# Side-chain swaps in a nanobody against a GIY-YIG nuclease family protein

The target was a GIY-YIG nuclease family protein from Eubacteriales.

Target sequence: MEWTLYLLKCADGSIYTGITKDLERRLRNHQEGKGAKYTRGRHPFSLHFTYKGLTYRQALQLEYIIRRLPHDKKEDLARYGTDYVLGLLTEK

Starting nanobody, numbered sequentially along the chain: QVQLQESGGGLVQAGGSLRLSCAASGSNPSIENGGWYRQAPGKQRELVAHSFSERLMSYADSVKGRFTISRDNAKNTVYLQMNSLKPEDTAVYYCNANIQVSRRINALYWGQGTQVTVSS

A model of the two together, with the target as the first chain:
Amino acid sequence: MEWTLYLLKCADGSIYTGITKDLERRLRNHQEGKGAKYTRGRHPFSLHFTYKGLTYRQALQLEYIIRRLPHDKKEDLARYGTDYVLGLLTEK
Amino acid sequence: QVQLQESGGGLVQAGGSLRLSCAASGSNPSIENGGWYRQAPGKQRELVAHSFSERLMSYADSVKGRFTISRDNAKNTVYLQMNSLKPEDTAVYYCNANIQVSRRINALYWGQGTQVTVSS
Repeated sequence: MEWTLYLLKCADGSIYTGITKDLERRLRNHQEGKGAKYTRGRHPFSLHFTYKGLTYRQALQLEYIIRRLPHDKKEDLARYGTDYVLGLLTEK
Repeated sequence: QVQLQESGGGLVQAGGSLRLSCAASGSNPSIENGGWYRQAPGKQRELVAHSFSERLMSYADSVKGRFTISRDNAKNTVYLQMNSLKPEDTAVYYCNANIQVSRRINALYWGQGTQVTVSS
């Protein structure tokens, strides 16, 4: 089973962190106001970052770590590439 | 070395149309998703439209029905068709796109911007 971690950027500049096994369906739910309370009413959305092919444990670990990052680090996440993201999985 | 370049901006009369293009170049770039932001003087940058996939898009309320985002994956290009332009659409338009940098990760890139000026 493969999981995707994604960051969704909302209209107000806030960033929602989520995991899913079906990214397109999850994004459609956000668009229809069915995704999460956090994103309701904050359209339009853009996809800020994705990391595919994760195990469930990896996806949960990344979700936990990334949700706790300061906003500026979430903004810059895509700039750091694969090595930075893999480093997050190994940190405590 | 992926770069995004906007083109198609310019001066247009109110009610007119423009089509913006955002082409990805570099070592075999592949656009996974992308969108358009705009920034008018003295205002914050705002999302205009984003294409999540071939079939799923998000639009700002101020442009719904007038602007259409589309993609040509063979050309690694994202388009913004802007119809019924109004003076309040005047801004620098920036594209961004998530480009596949590995089998599992997409990275976000930004263009340098193109000016759109709508005269009354």

All structures and binding outcomes below were computed predictions, and none was measured experimentally.

## Binder position 59 and CDR3

The first design put arginine in place of Tyr59 in the binder's CDR2 and proline in place of Ile105 in CDR3. Predicted affinity turned out essentially unchanged, leaving the starting nanobody as the incumbent, the best design so far. Either residue at 59 only grazed target His43 and Pro44. Ile105 had rested on target Phe49, Tyr51 and Thr82, whereas proline met Gly81 and Asp83. Binder Arg104 also lost contacts with target Tyr51 and Lys52, suggesting that CDR3 could rearrange at little cost.

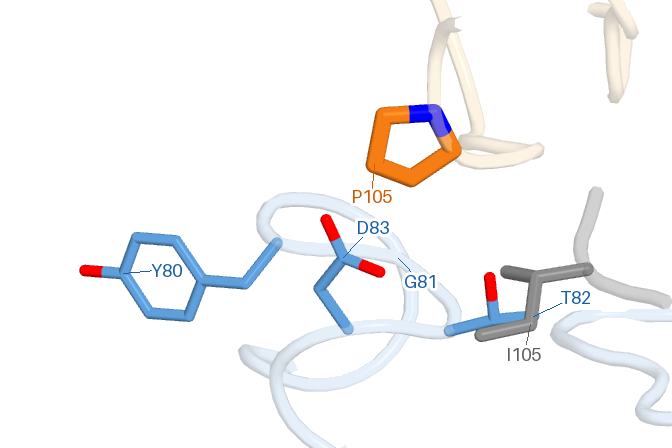
Proline (orange) in place of Ile105 (gray), with target Tyr80, Gly81, Thr82 and Asp83 in blue and the old binder laid onto the new pose. In every panel, a dashed line is a polar contact in that particular model; the text counts only contacts that most of the models share.

The variant with phenylalanine in place of Tyr59 showed no predicted gain or loss and was set aside. Without its hydroxyl, the ring still skirted target His43 and Pro44, consistent with a peripheral role. Binder Phe52 lost its contact with target Gln31 without evident penalty.

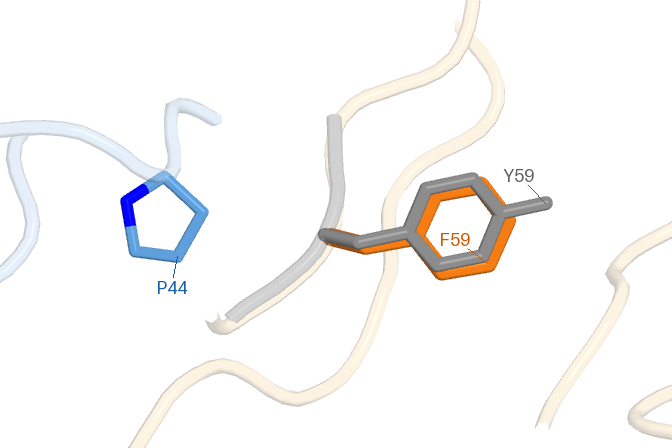
Phenylalanine in place of Tyr59, beside target Pro44.

The predicted effect of glutamate in place of Tyr59 and arginine in place of Asn98, judged against the incumbent, was a large reduction in binding. Position 59 stayed peripheral. In CDR3, Asn98 had hydrogen-bonded to the backbone of target Leu47, while arginine bonded to that of His48 and reached Phe49 and Ala78. Binder Arg104 lost the same contacts as in the first design, so those losses alone seemed insufficient to explain the result. Neither swap could be blamed individually.

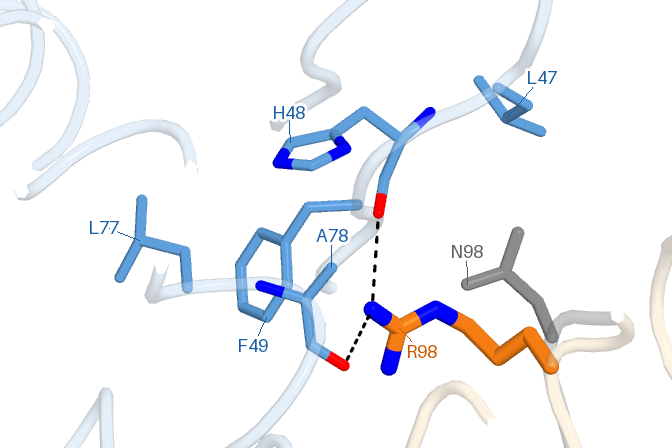
Arginine in place of Asn98, with target Leu47, His48, Phe49, Leu77 and Ala78.

## CDR2 and the surface around target Gln31

With leucine in place of Ser58, modelled binding worsened sharply. Serine had lain against target Pro44 and hydrogen-bonded to Gln31 and the Phe45 backbone. The variant could not be placed reliably on the target, plausibly because leucine added bulk with no polar group to serve those partners.

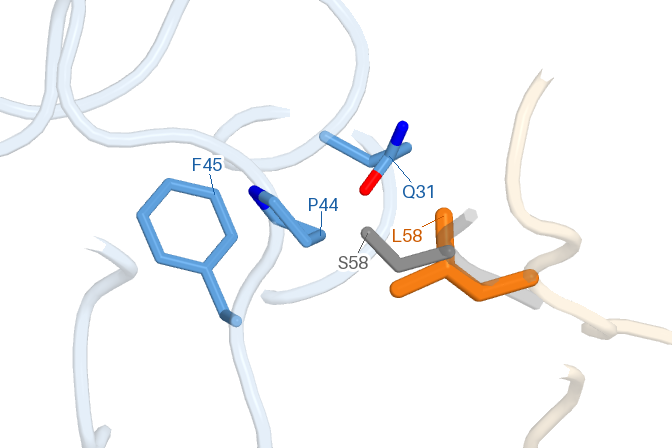
Leucine in place of Ser58, with target Gln31, Pro44 and Phe45.

The computed verdict on tyrosine in place of Leu56 was much weaker binding. Leucine had covered Leu27 and Arg28 on a target helix, but tyrosine kept only Arg28, and binder Ser58 lost its hydrogen bond to target Gln31. The larger, flat ring probably fitted the helix poorly and disturbed its neighbours.

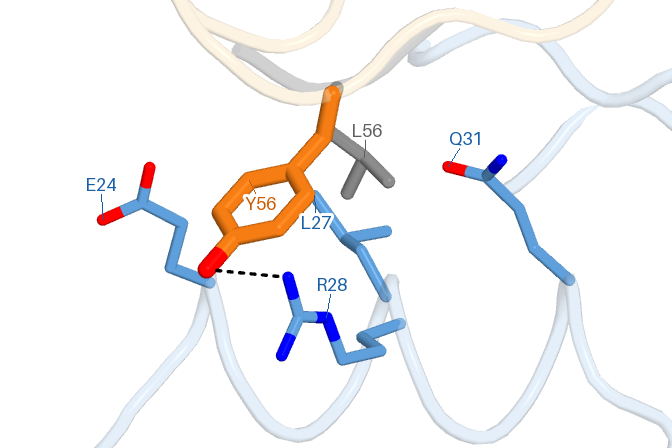
Tyrosine in place of Leu56, with target Glu24, Leu27, Arg28 and Gln31.

Predicted affinity with asparagine in place of Phe52 turned out far lower. The phenyl ring had nestled among target Leu8, Leu27, Gln31, Phe45, Ser46 and Leu47, bridging helix and strand. No dependable binding geometry emerged for the variant. A small polar amide presumably could not fill this largely hydrophobic site.

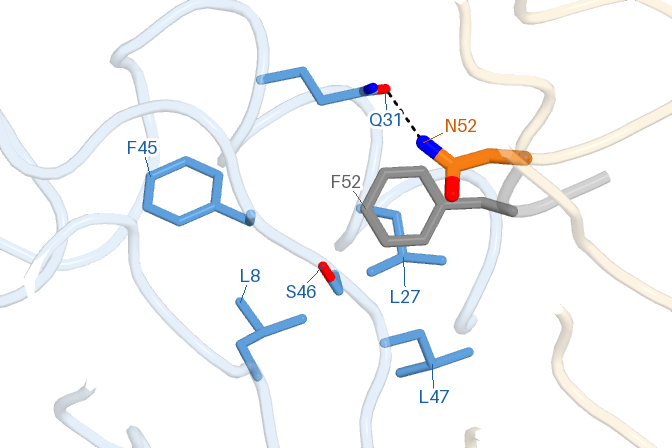
Asparagine in place of Phe52, with target Leu8, Leu27, Gln31 and Phe45 to Leu47.

## Along the target strand from Ser46 to Gly53

The design with lysine in place of Arg104 brought neither gain nor loss in predicted binding, and the incumbent stood. Arginine had lain along target Tyr51 and Lys52, pairing backbones with the latter. Lysine instead made a backbone hydrogen bond to target Thr82. Binder Ile105 left target Phe49 and Tyr51, and binder Phe52 left target Gln31. CDR3 again appeared to tolerate another arrangement.

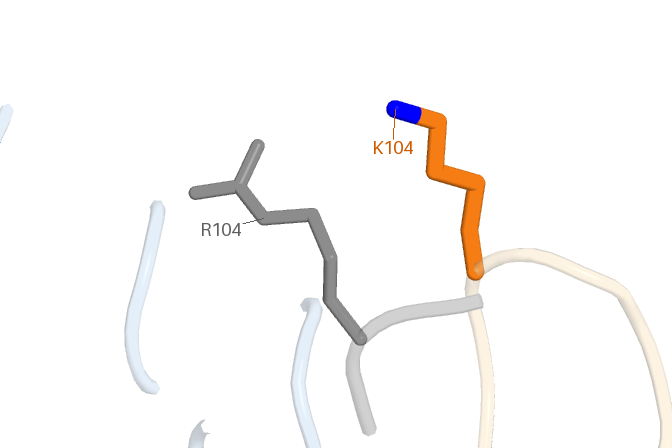
Lysine in place of Arg104, with the old binder laid onto the new pose and no target residue near enough to draw.

The combined effect of isoleucine in place of Phe52 and isoleucine in place of Asn98 was a steep reduction in predicted binding. The swaps removed the ring that had filled the site around target Leu27 and Phe45, along with the amide bonded to the target Leu47 backbone. The resulting complex was too uncertain to interpret. Hydrophobicity alone may not have sufficed at 52, although the second swap confounded that reading.

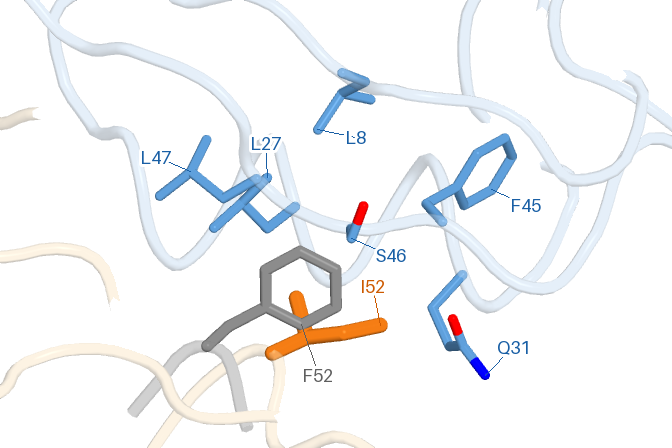
Isoleucine in place of Phe52, with target Leu8, Leu27, Gln31 and Phe45 to Leu47.

With proline in place of Leu108 in CDR3, modelled binding improved, and this design became the incumbent. Leucine had only brushed target His48 and Ala78, whereas proline settled against both and against Phe49. Binder Ala107 gained contact with target Phe49 and Ala78, as did binder Asn98 with target His48, although binder Asp61 eased away from target His43. Proline's compact ring and restricted backbone may have seated the loop closer to the target.

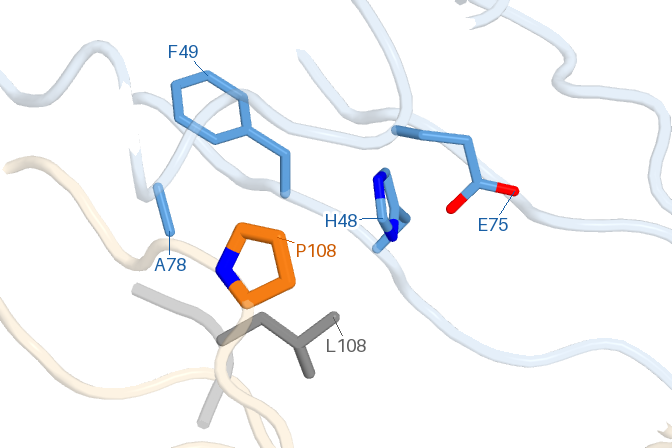
Proline in place of Leu108, with target His48, Phe49, Glu75 and Ala78.

## The hydrogen-bonding positions of CDR2 and CDR3

The verdict on aspartate in place of Ser58 was steady predicted binding, and the swap was not retained. Aspartate kept the hydrogen bond to the target Phe45 backbone, exchanged the bond to Gln31 for one to His43, and leaned on Gln31 and Pro44. The backbone of binder Tyr59 also bonded to target His43, while binder Ser53 lost its bond to target Glu24. Gains and losses apparently balanced.

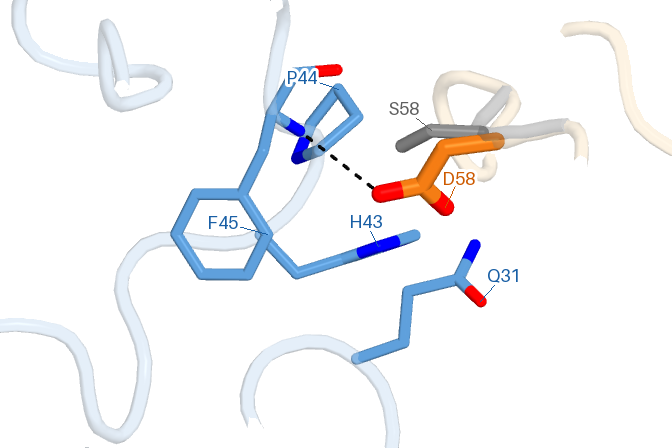
Aspartate in place of Ser58, with target Gln31, His43, Pro44 and Phe45.

Computed affinity with histidine in place of Ser58 and leucine in place of Asn106 came out lower. Histidine pressed against target Gln31, Pro44 and Phe45, keeping the hydrogen bond to the Phe45 backbone but not that to Gln31. Leucine preserved backbone pairing with target Thr50 but replaced asparagine's additional hydrogen bond with a nonpolar contact. A salt bridge from binder Glu32 to target Lys52 also disappeared. Lost polar contacts were a plausible cause, though neither swap was isolated.

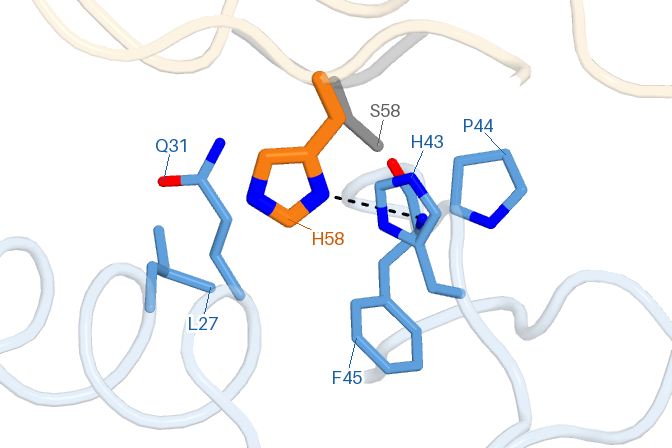
Histidine in place of Ser58, with target Leu27, Gln31, His43, Pro44 and Phe45.

The variant with leucine in place of Ser58, now built on the Pro108 incumbent, was predicted to bind far worse and was dropped. The hydroxyl serving target Gln31 and Phe45 was gone, and the binder's placement was again uncertain. The altered CDR3 evidently could not compensate.

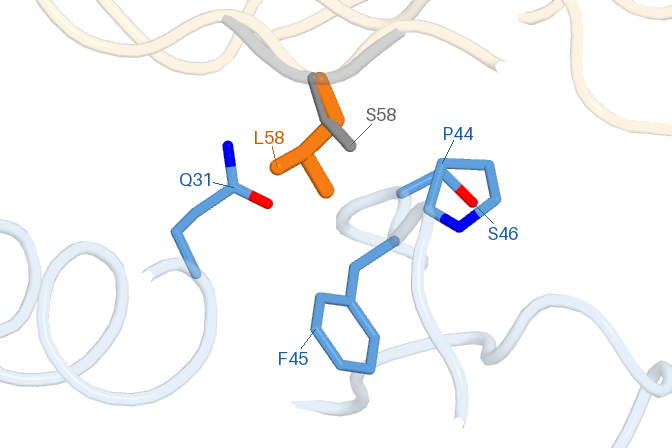
Leucine in place of Ser58, laid onto the earlier design's pose, with target Gln31, Pro44, Phe45 and Ser46.

Judged against the incumbent, the predicted effect of serine in place of Asn106 was neutral, and asparagine stayed. Backbone pairing with target Thr50 survived, while the side-chain hydrogen bond to it was lost. That bond therefore appeared dispensable by itself.

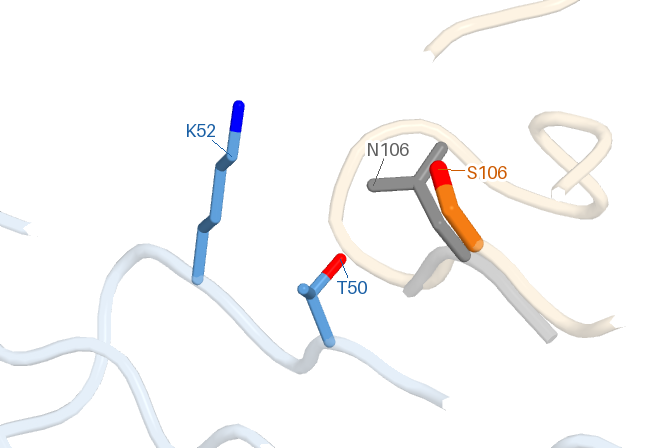
Serine in place of Asn106, with target Thr50 and Lys52.

With tyrosine in place of Arg104 and serine in place of Asn106, modelled binding held, and neither swap was adopted. Like arginine, tyrosine stretched over target Tyr51, Lys52 and Gly53, although it lacked the hydrogen bond to the Gly53 backbone. Positions 104 and 106 kept their backbone pairing with target Lys52 and Thr50, respectively. Such pairing needs no particular side chain, which may explain the tolerance.

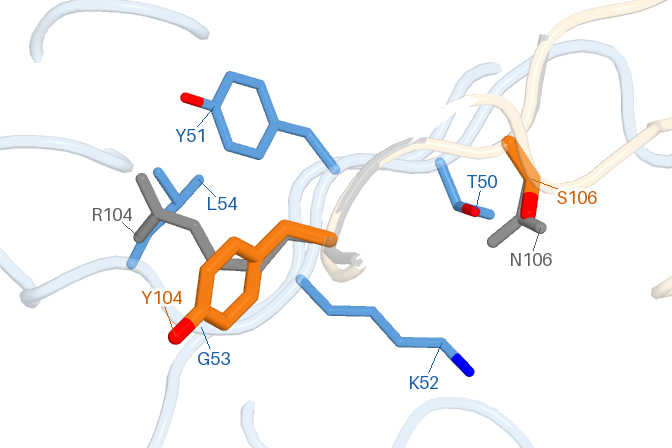
Tyrosine in place of Arg104 and serine in place of Asn106, along target Thr50 to Leu54.

The computed verdict on serine in place of Met57 was steady binding, so the incumbent remained. Both residues hydrogen-bonded to target Gln31 through their own backbone, suggesting that the side chain mattered little. Binder Arg55 came near the similarly charged target Arg28 at no apparent cost.

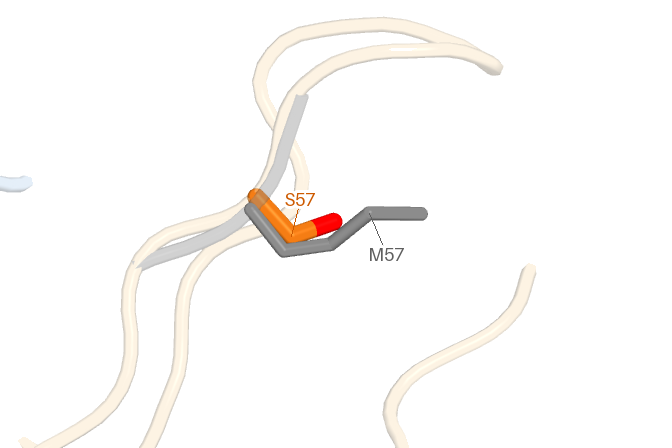
Serine in place of Met57, with no target residue near enough to draw.

Predicted affinity with threonine in place of Ser53 turned out about the same, and serine was kept. A hydrogen bond to target Glu24 gave way to simple contact with that residue. As in the Asp58 design, the bond did not seem essential.

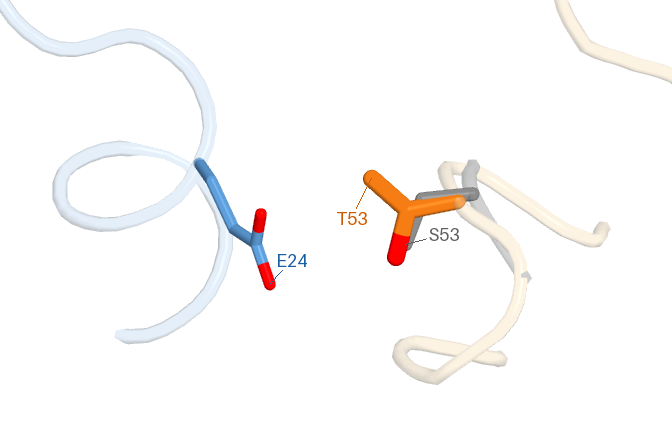
Threonine in place of Ser53, beside target Glu24.

The design with phenylalanine in place of Tyr59 and aspartate in place of Asn98 gave no predicted gain or loss and was not carried forward. Position 59 stayed at the margin near target Pro44. Aspartate remained against target His48 but hydrogen-bonded to the target backbone at Phe49 rather than Leu47. A short polar side chain could apparently find either partner along this strand.

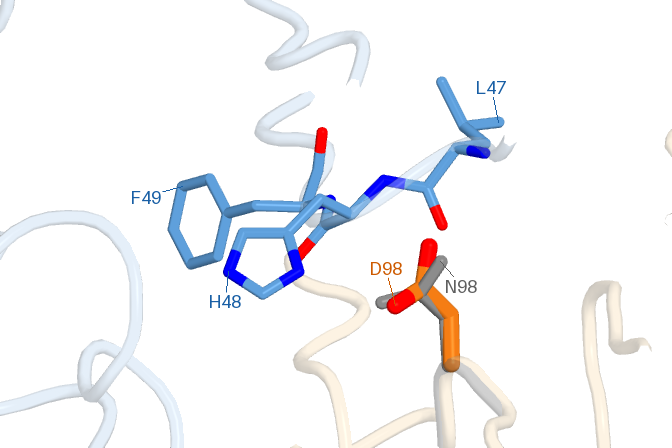
Aspartate in place of Asn98, with target Leu47, His48 and Phe49.

## CDR3 and the target's C-terminal helices

The predicted effect of serine in place of Met57 and leucine in place of Ala107 was an improvement in binding, and both swaps entered the incumbent. Ser57 kept the backbone bond to target Gln31. Alanine had touched target Phe49 and Ala78, and leucine extended that contact to Leu77 and Gly81. Binder Val101 gained target Thr82, binder Ile105 traded target Phe49 and Thr82 for Leu86, and binder Pro108 lost target Ala78. Because Ser57 alone had been neutral, the gain probably came from leucine covering this hydrophobic patch more fully.

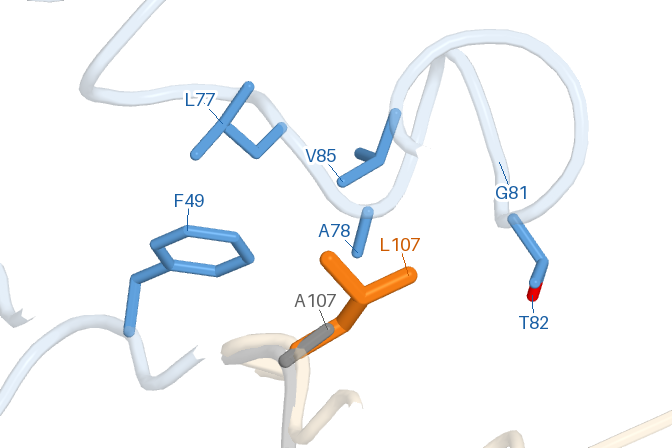
Leucine in place of Ala107, with target Phe49, Leu77, Ala78, Gly81, Thr82 and Val85.

With tryptophan in place of Arg104 and methionine in place of Pro108, modelled binding worsened greatly, and the incumbent stood. Tryptophan gave up arginine's contacts along target Tyr51 to Gly53 for a backbone hydrogen bond to Thr82. Methionine kept proline's contact with target His48 and both touched and paired backbones with Ala78. Binder Asn98, Val101 and Ile105 lost target His48, Thr82 and Val85, respectively. Removing proline's constraint or adding the bulky indole may have unsettled the loop, but their effects could not be separated.

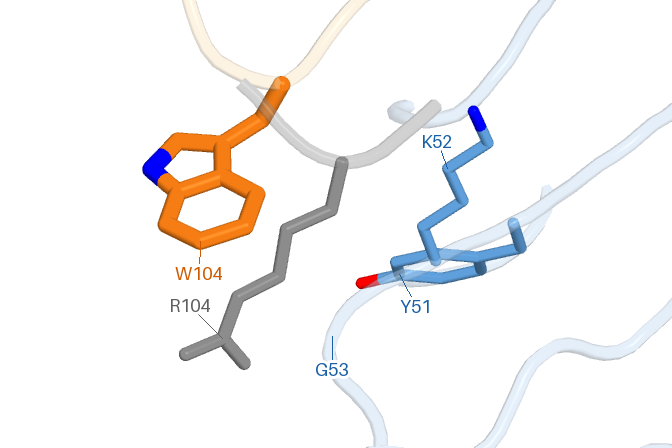
Tryptophan in place of Arg104, with target Tyr51, Lys52 and Gly53.

## The interface as a whole

The best design carried serine in place of Met57, leucine in place of Ala107 and proline in place of Leu108. It was predicted to bind far better than the starting nanobody, and its interface was modelled with confidence.

Final sequence: QVQLQESGGGLVQAGGSLRLSCAASGSNPSIENGGWYRQAPGKQRELVAHSFSERLSSYADSVKGRFTISRDNAKNTVYLQMNSLKPEDTAVYYCNANIQVSRRINLPYWGQGTQVTVSS

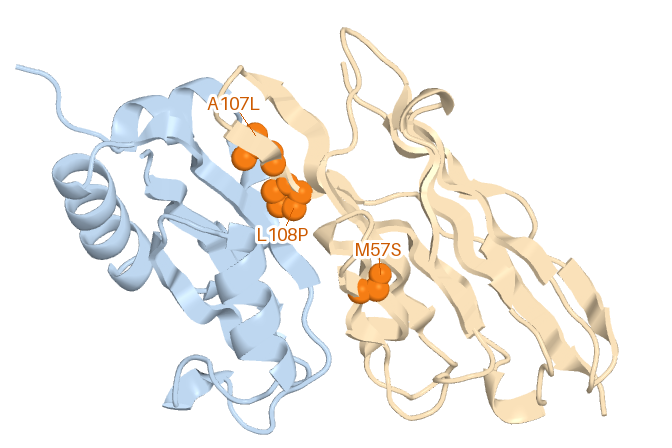
The final complex, with the target pale blue, the binder pale orange and the side chains that differ from the start as orange spheres.

In the binder's CDR2, the predictions favored phenylalanine at 52 between target Leu27, Phe45 and Leu47, leucine at 56 against the target helix, and a small hydrogen-bonding residue, serine or aspartate, at 58. Binder Asn33, Tyr37, Leu47, His50 and Asp61 also engaged target His43 to Leu47, but were never varied.

In CDR3, they favored leucine at 107 on the patch around target Phe49, Leu77 and Ala78, followed by proline at 108. Asparagine or aspartate suited position 98. Binder positions 53, 57, 59 and 104 to 106 accepted some swaps without evident benefit.

The predictions argued against asparagine at 52, tyrosine at 56 and leucine at 58. Isoleucine at 52 or 98, histidine at 58, glutamate at 59, arginine at 98, tryptophan at 104, leucine at 106 and methionine at 108 appeared only in unfavorable pairs, so their individual costs remained uncertain.